# Design review: a minibinder against NusB

## The starting interface

The starting design was a 64-residue helical minibinder set against the transcription antitermination protein NusB. All structures and binding effects described here were predicted, not measured.

Target: MLKAQLNTKSISRIAAIQTMYQYEDGENDIDIETLLLKLIDFYKNEDIKSDYELDSKSKLKPRPSYNHLKELVKFSHENLEEIDAIIETHLTKEWTLQKMPKLLTATLRVAICEIKYFPETPRKVIINEYTDIASDMLDEGEIGFVNSVLDHYSTKKI

Starting binder: MMTREELKRRVEEIIEAINNGEDIEEAFEVVFDPEEAKRMSRGQQRFFLRAALFDLRTELDELD

Co-folded model of the target and the binder:
Amino acid sequence: MLKAQLNTKSISRIAAIQTMYQYEDGENDIDIETLLLKLIDFYKNEDIKSDYELDSKSKLKPRPSYNHLKELVKFSHENLEEIDAIIETHLTKEWTLQKMPKLLTATLRVAICEIKYFPETPRKVIINEYTDIASDMLDEGEIGFVNSVLDHYSTKKI
Amino acid sequence: MMTREELKRRVEEIIEAINNGEDIEEAFEVVFDPEEAKRMSRGQQRFFLRAALFDLRTELDELD
């Protein structure tokens, strides 16, 4: 099912998830700002089609909004402790954040970050975007967890 | 341990496969275990392939 929006902000959200994923996966030696700059350079210089642009609909190579990408990564990292605490309230006793698949964790981190720190985008829009991203990139159980977290978060004041 | 020339060739092969509209699963299998690829959605395959390509590109740049 190919439902992710093919605009610059949707691509920015996916790129932010990639940055957070690779930051955690890549061990201790790289700071997040350096990783982000390398990833931005990668997106600018690699002529790689988006998975969502393999259809015959678009002639243009879609690119992230680099400002939005930078802000998502910066705010996710700066507020990581608070964001992770939110994720942990949704885990059952058998689960820890460290046991979660890294892509699921990265997706939730960026989604919660945008919900909390980007009020200029309506929460309903944010939730729909990350629900679509999760449906494309995660397993069925993981999609359900994302939906549960985001639905709960959207109905409560944080 | 891959040489710079081997890394460069590998990166170019992956980019060529993706850009020519070839099966993403075939490009994924060049980089990852075929059994893992079968358990993943197409979106997961695309995500991890791009992440791996970034890592390979970064490694190549460090050799220069």

Binder helix 4 supplied most of the interface. Its Phe47 sat among NusB Ile17, Gln18, Tyr21, Leu103 and Met137, while its Phe54 lay against NusB Gln22, Leu35, Lys38, Leu39 and Phe42. From helix 1, binder Ile18 and Asn19 reached the target's Asp47–Lys49 loop. Each variant was made from, and compared with, the best design so far, called the parent.

## Helix 4 and the loop before it

The first variant carried L7I/Q44K/A51V. Binder Leu7 had no stable contact, Gln44 touched NusB Met137 and hydrogen-bonded to Asp139, and binder Ala51 met NusB Gln22. It was predicted to bind better and became the parent. Its Lys44 lay against NusB Leu103 and Met137 and formed salt bridges with Asp139 and Glu142, while its Val51 reached NusB Gln18, Tyr21 and Gln22. Charge pairing and fuller packing may both have helped.

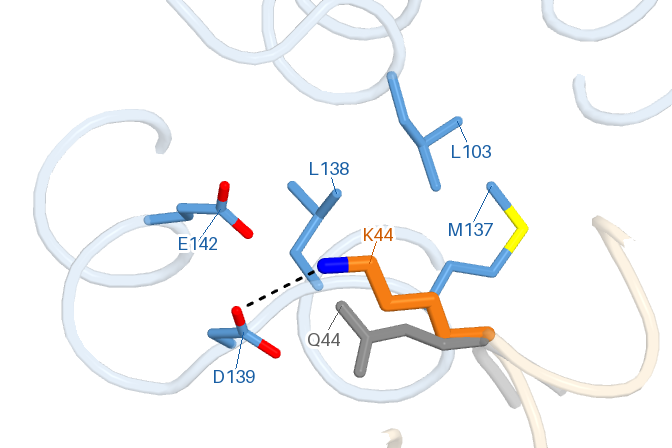
Q44K beside NusB Met137, Asp139 and Glu142, with the old side chain gray, the new one orange and target residues blue. Each close-up shows one of several predicted models, with close polar atoms joined by dashes; the text follows the consensus of the predictions, so the two can differ.

S41N/R57K/T58Q changed a serine bonded to the NusB Asp136 backbone, an arginine engaging Phe42 and Glu46, and a threonine grazing Lys38. Predicted binding stayed about level, so the parent was kept. Binder Asn41 bonded to the NusB Leu138 backbone, Lys57 paired with NusB Asp47, and Gln58 bonded to NusB Lys38, apparently an even trade of polar contacts.

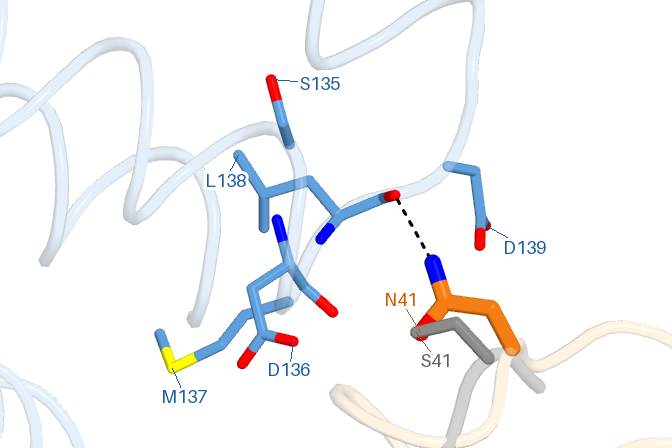
S41N near NusB Asp136 and Leu138.

K44N/R50I/R57Y replaced the lysine bridging NusB Asp139 and Glu142, an arginine loosely touching the target around Phe42, and the arginine paired with Glu46. The variant underperformed in silico. Its Asn44 found target backbone hydrogen bonds, and its Ile50 and Tyr57 rested on NusB Phe42, but these probably could not repay the lost salt bridges.

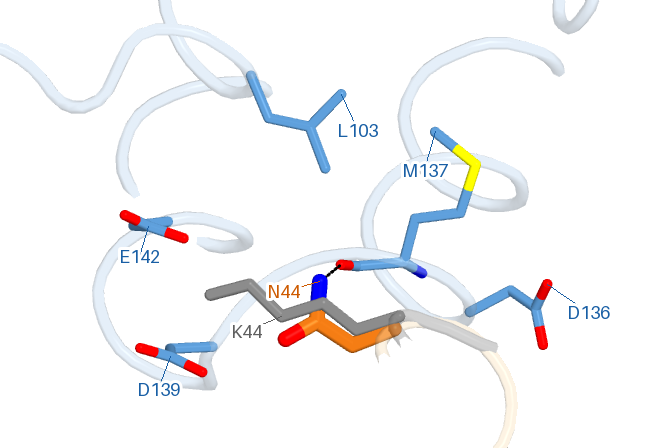
K44N among NusB Asp136, Met137, Asp139 and Glu142.

In I18L/S41N/F48M/T58Q, the outgoing residues had touched, respectively, NusB Ile48, the Asp136 backbone, Tyr21 with Leu103, and, faintly, Lys38. The modelled interaction got stronger, making this the parent. Its Leu18 and Met48 kept NusB Ile48 and Tyr21, and its Asn41 and Gln58 bonded to the target's Leu138 backbone and Lys38. Since S41N/T58Q had been neutral alongside R57K, the hydrophobic swaps may have mattered, though neither was tested alone.

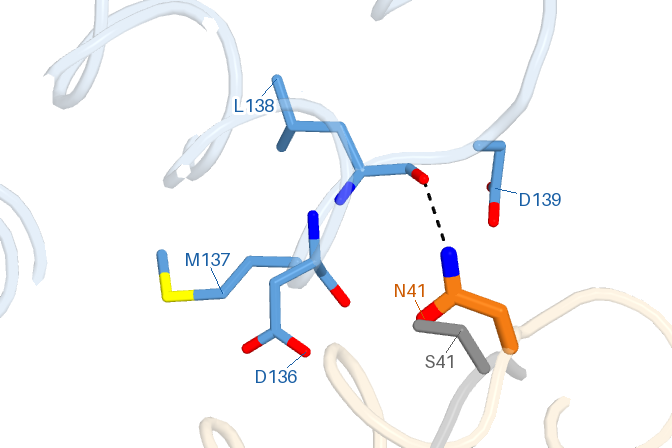
S41N alongside NusB Asp136, Met137, Leu138 and Asp139.

## The pocket around binder Phe47

I15R/K44V/F47L altered an isoleucine grazing NusB Glu46 and Asp47, the bridging lysine, and the phenylalanine in the target's Tyr21 pocket. By the model, it was far less likely to bind. No reliable pose emerged, so lost charge pairing and poorer pocket filling were only plausible causes.

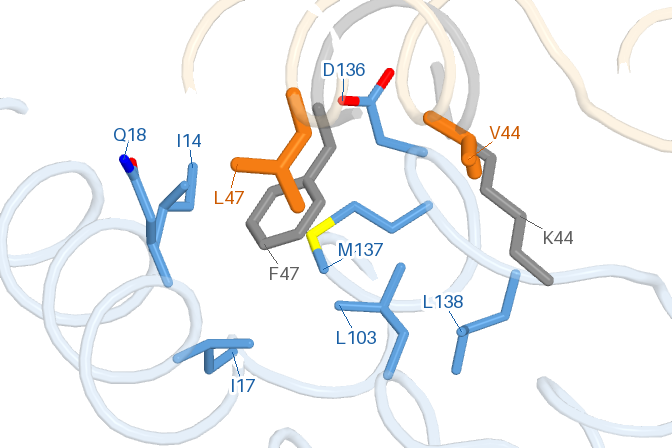
K44V/F47L with NusB Ile17, Gln18, Leu103 and Met137.

L18T/K44V/F47L/R57A combined two of those mutations with changes to the leucine on NusB Ile48 and the arginine paired with Glu46. It was predicted to bind far worse and could not be placed with confidence. Suspicion fell on the shared K44V/F47L pair, without separating the two.

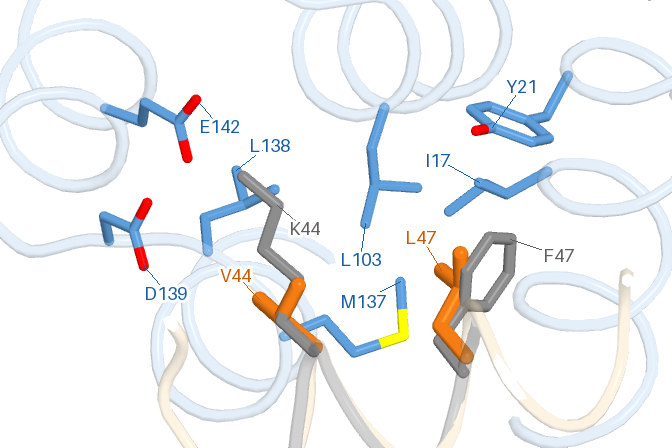
K44V/F47L laid onto the parent's pose, near NusB Tyr21, Met137, Asp139 and Glu142.

L18M/F47V/V51N kept the lysine but changed the contact with NusB Ile48, the pocket phenylalanine, and the valine against NusB Gln18, Tyr21 and Gln22. It underperformed severely in silico, with no trustworthy pose. A small valine and a polar asparagine probably suited this largely nonpolar patch poorly.

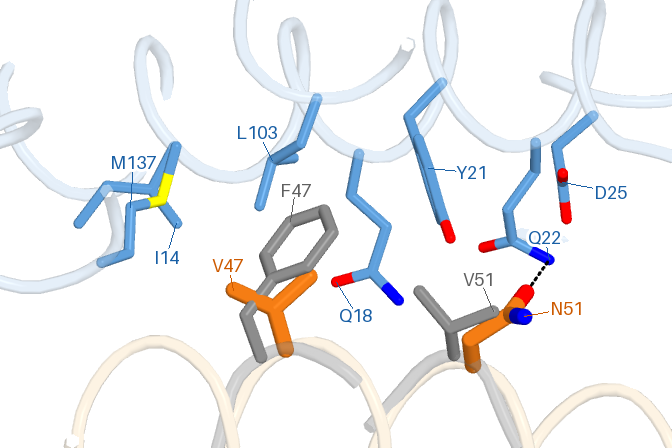
F47V/V51N facing NusB Gln18, Tyr21 and Gln22.

K44R/F47M/L53H exchanged the bridging lysine, the pocket phenylalanine and a leucine touching NusB Phe42 and Ile48. The modelled interaction got weaker. Binder Met47 missed NusB Ile17 and Tyr21, and binder Arg44 kept the bridge to Glu142 but lost Asp139. These losses seemingly outweighed a new hydrogen bond from binder His53 to NusB Glu46.

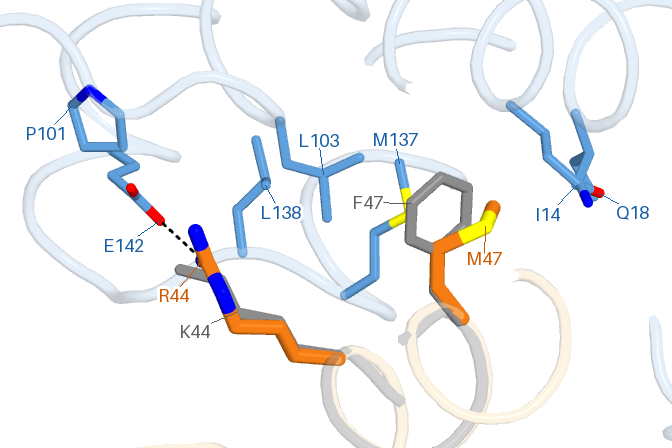
K44R/F47M beside NusB Gln18, Leu103, Met137 and Glu142.

N19G/R39M/F47V/F54N changed an asparagine bonded to the target's Asp47–Lys49 loop, an arginine brushing Asp139, and both interface phenylalanines. Predicted binding was far worse, and the pose uncertain. Removing both rings likely stripped away much of the buried surface.

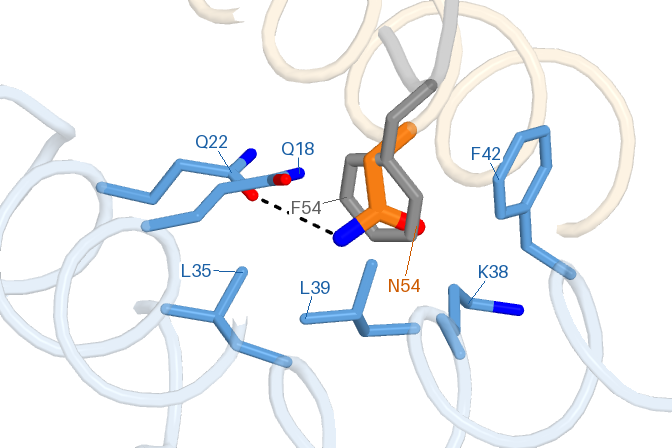
F54N among NusB Leu35, Lys38, Leu39 and Phe42.

L18T/F47T/L53F replaced the pocket phenylalanine and two leucines on NusB Ile48, the second also touching Phe42. The model rated it far less likely to bind and settled on no dependable placement. A ring at binder position 53 apparently could not make up for the other changes.

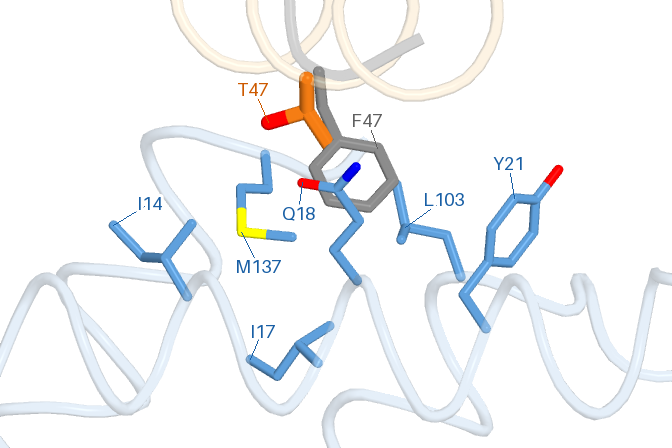
F47T surrounded by NusB Ile17, Tyr21, Leu103 and Met137.

## The acidic edges

D33G/R57K/D61K changed two aspartates without lasting target contacts and the arginine paired with NusB Glu46. It outperformed the parent in silico and replaced it. Binder Lys61 formed a salt bridge with NusB Asp41, binder Lys57 rested on Phe42, and the binder's unchanged Arg50 gained NusB Tyr43 and a bridge to Glu46. Its Gly33 made no contact. A better charge match to this acidic edge was a likely explanation.

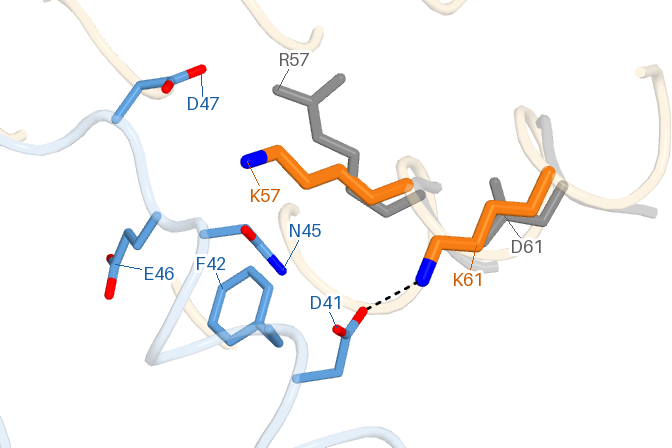
R57K/D61K opposite NusB Asp41, Phe42 and Glu46.

E13L/N19D/I24V altered two residues with no persistent contact in this parent, plus the asparagine touching NusB Ile48 and the Lys49 backbone. Predicted binding was essentially unchanged, and the parent stayed. Binder Asp19 preserved the backbone hydrogen bond, which may have sufficed.

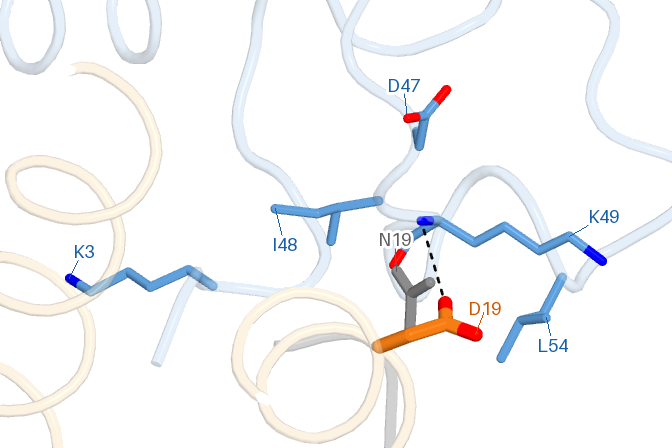
N19D next to NusB Asp47, Ile48 and Lys49.

L18E/N41W/K44L replaced the residues meeting NusB Ile48, the Leu138 backbone, and Asp139 with Glu142. The modelled interaction became far weaker, leaving no credible pose. A charge against isoleucine, a bulky loop residue and the missing salt bridges could each have contributed.

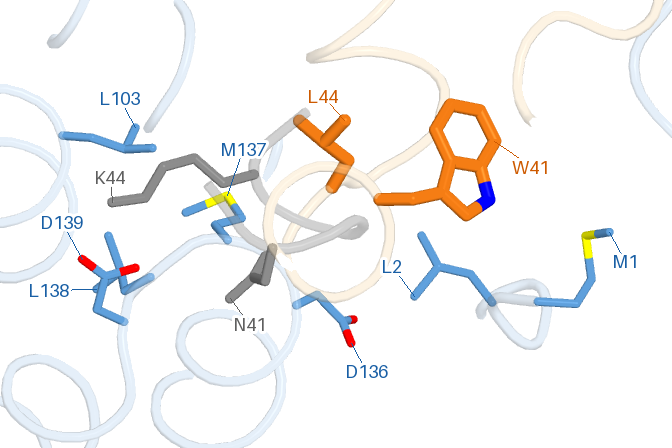
N41W/K44L near NusB Met137, Leu138 and Asp139.

## The patch around binder Phe54 and the outer surface

I15V/R39S/F54K/K61G changed an isoleucine on NusB Asp47, the arginine brushing Asp139, the phenylalanine on the Leu35 patch and the lysine paired with Asp41. It was predicted to bind worse. Binder Lys54 retained only NusB Leu39 and Phe42, and Gly61 offered no salt bridge. Both losses probably counted, and glycine may also have loosened the helix.

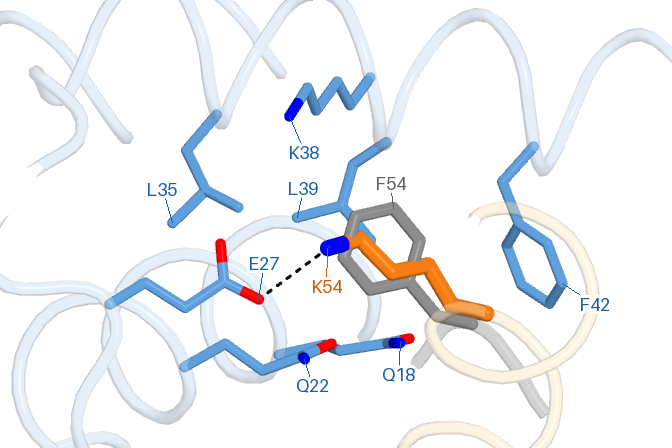
F54K against NusB Leu35, Lys38, Leu39 and Phe42.

L18M/F54W/K57N altered the leucine on NusB Ile48, the same phenylalanine, and the lysine on NusB Phe42. The variant underperformed by a wide margin in silico. Its Trp54 touched the same target residues as before, but its Asn57 scarcely reached Phe42, and binder Phe47, Val51 and Asp55 lost their respective contacts with NusB Ile17, Gln18 and Gln22. The larger ring may have levered helix 4 out of position.

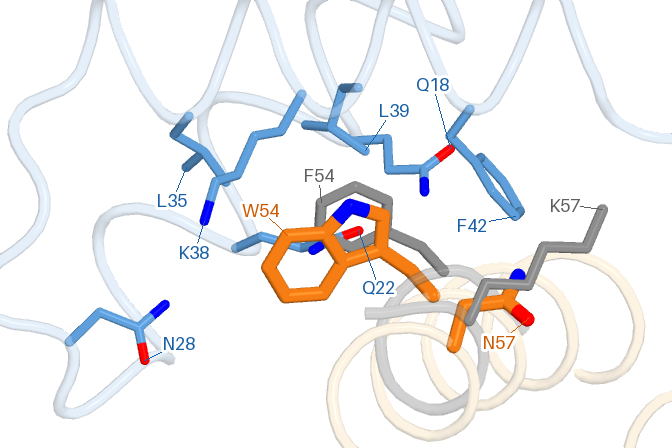
F54W/K57N with NusB Gln22, Leu35, Leu39 and Phe42.

E13L/D23G/D64N removed three acidic side chains, none in steady contact with NusB. By the model it was about as likely to bind, and it was not carried forward. The new residues also stayed clear of the target. Binder Lys57 gained a bridge to NusB Asp47 while Arg50 lost its bridge to NusB Glu46, perhaps cancelling out.

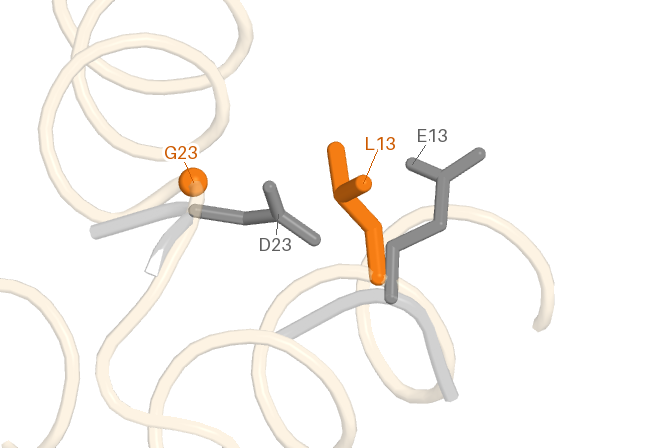
E13L/D23G on the binder, with no NusB residue near enough to show.

## What NusB wants from a binder

The best design came from the D33G/R57K/D61K variant, which also inherited L7I/Q44K/A51V and I18L/S41N/F48M/T58Q. It was predicted to bind far better than the start, with a confidently modelled interface.

Final binder: MMTREEIKRRVEEIIEALNNGEDIEEAFEVVFGPEEAKRMNRGKQRFMLRVALFDLKQELKELD

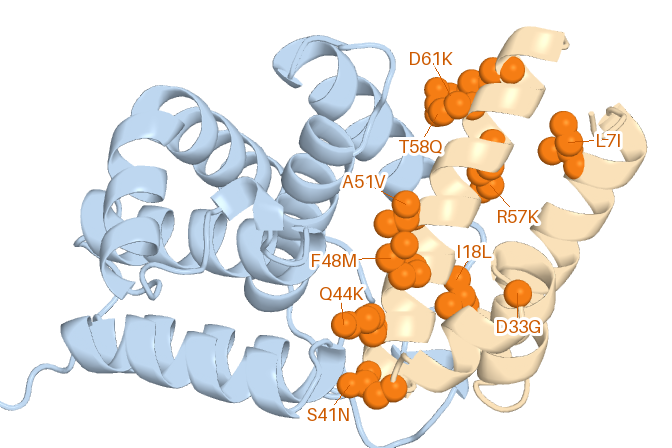
The final complex, with NusB pale blue, the binder pale orange and side chains differing from the start as orange spheres.

The predictions favored a helix anchored by phenylalanines at binder positions 47 and 54, with valine at 51 between them and Asp55 bonded to NusB Gln22. Around that core they favored positive charge facing the target's acids: binder Lys44 toward NusB Asp139 and Glu142, Arg50 toward NusB Glu46, and Lys61 toward NusB Asp41. An aliphatic residue at binder position 18 covered NusB Ile48, while small polar residues at 19 and 41 bonded to target backbone.

The predictions disfavored variants that replaced binder Phe47 with a nonaromatic residue, made position 54 polar or larger, or removed the charge from Lys44. Mutations always came in groups, so these preferences rested on recurring patterns rather than isolated effects.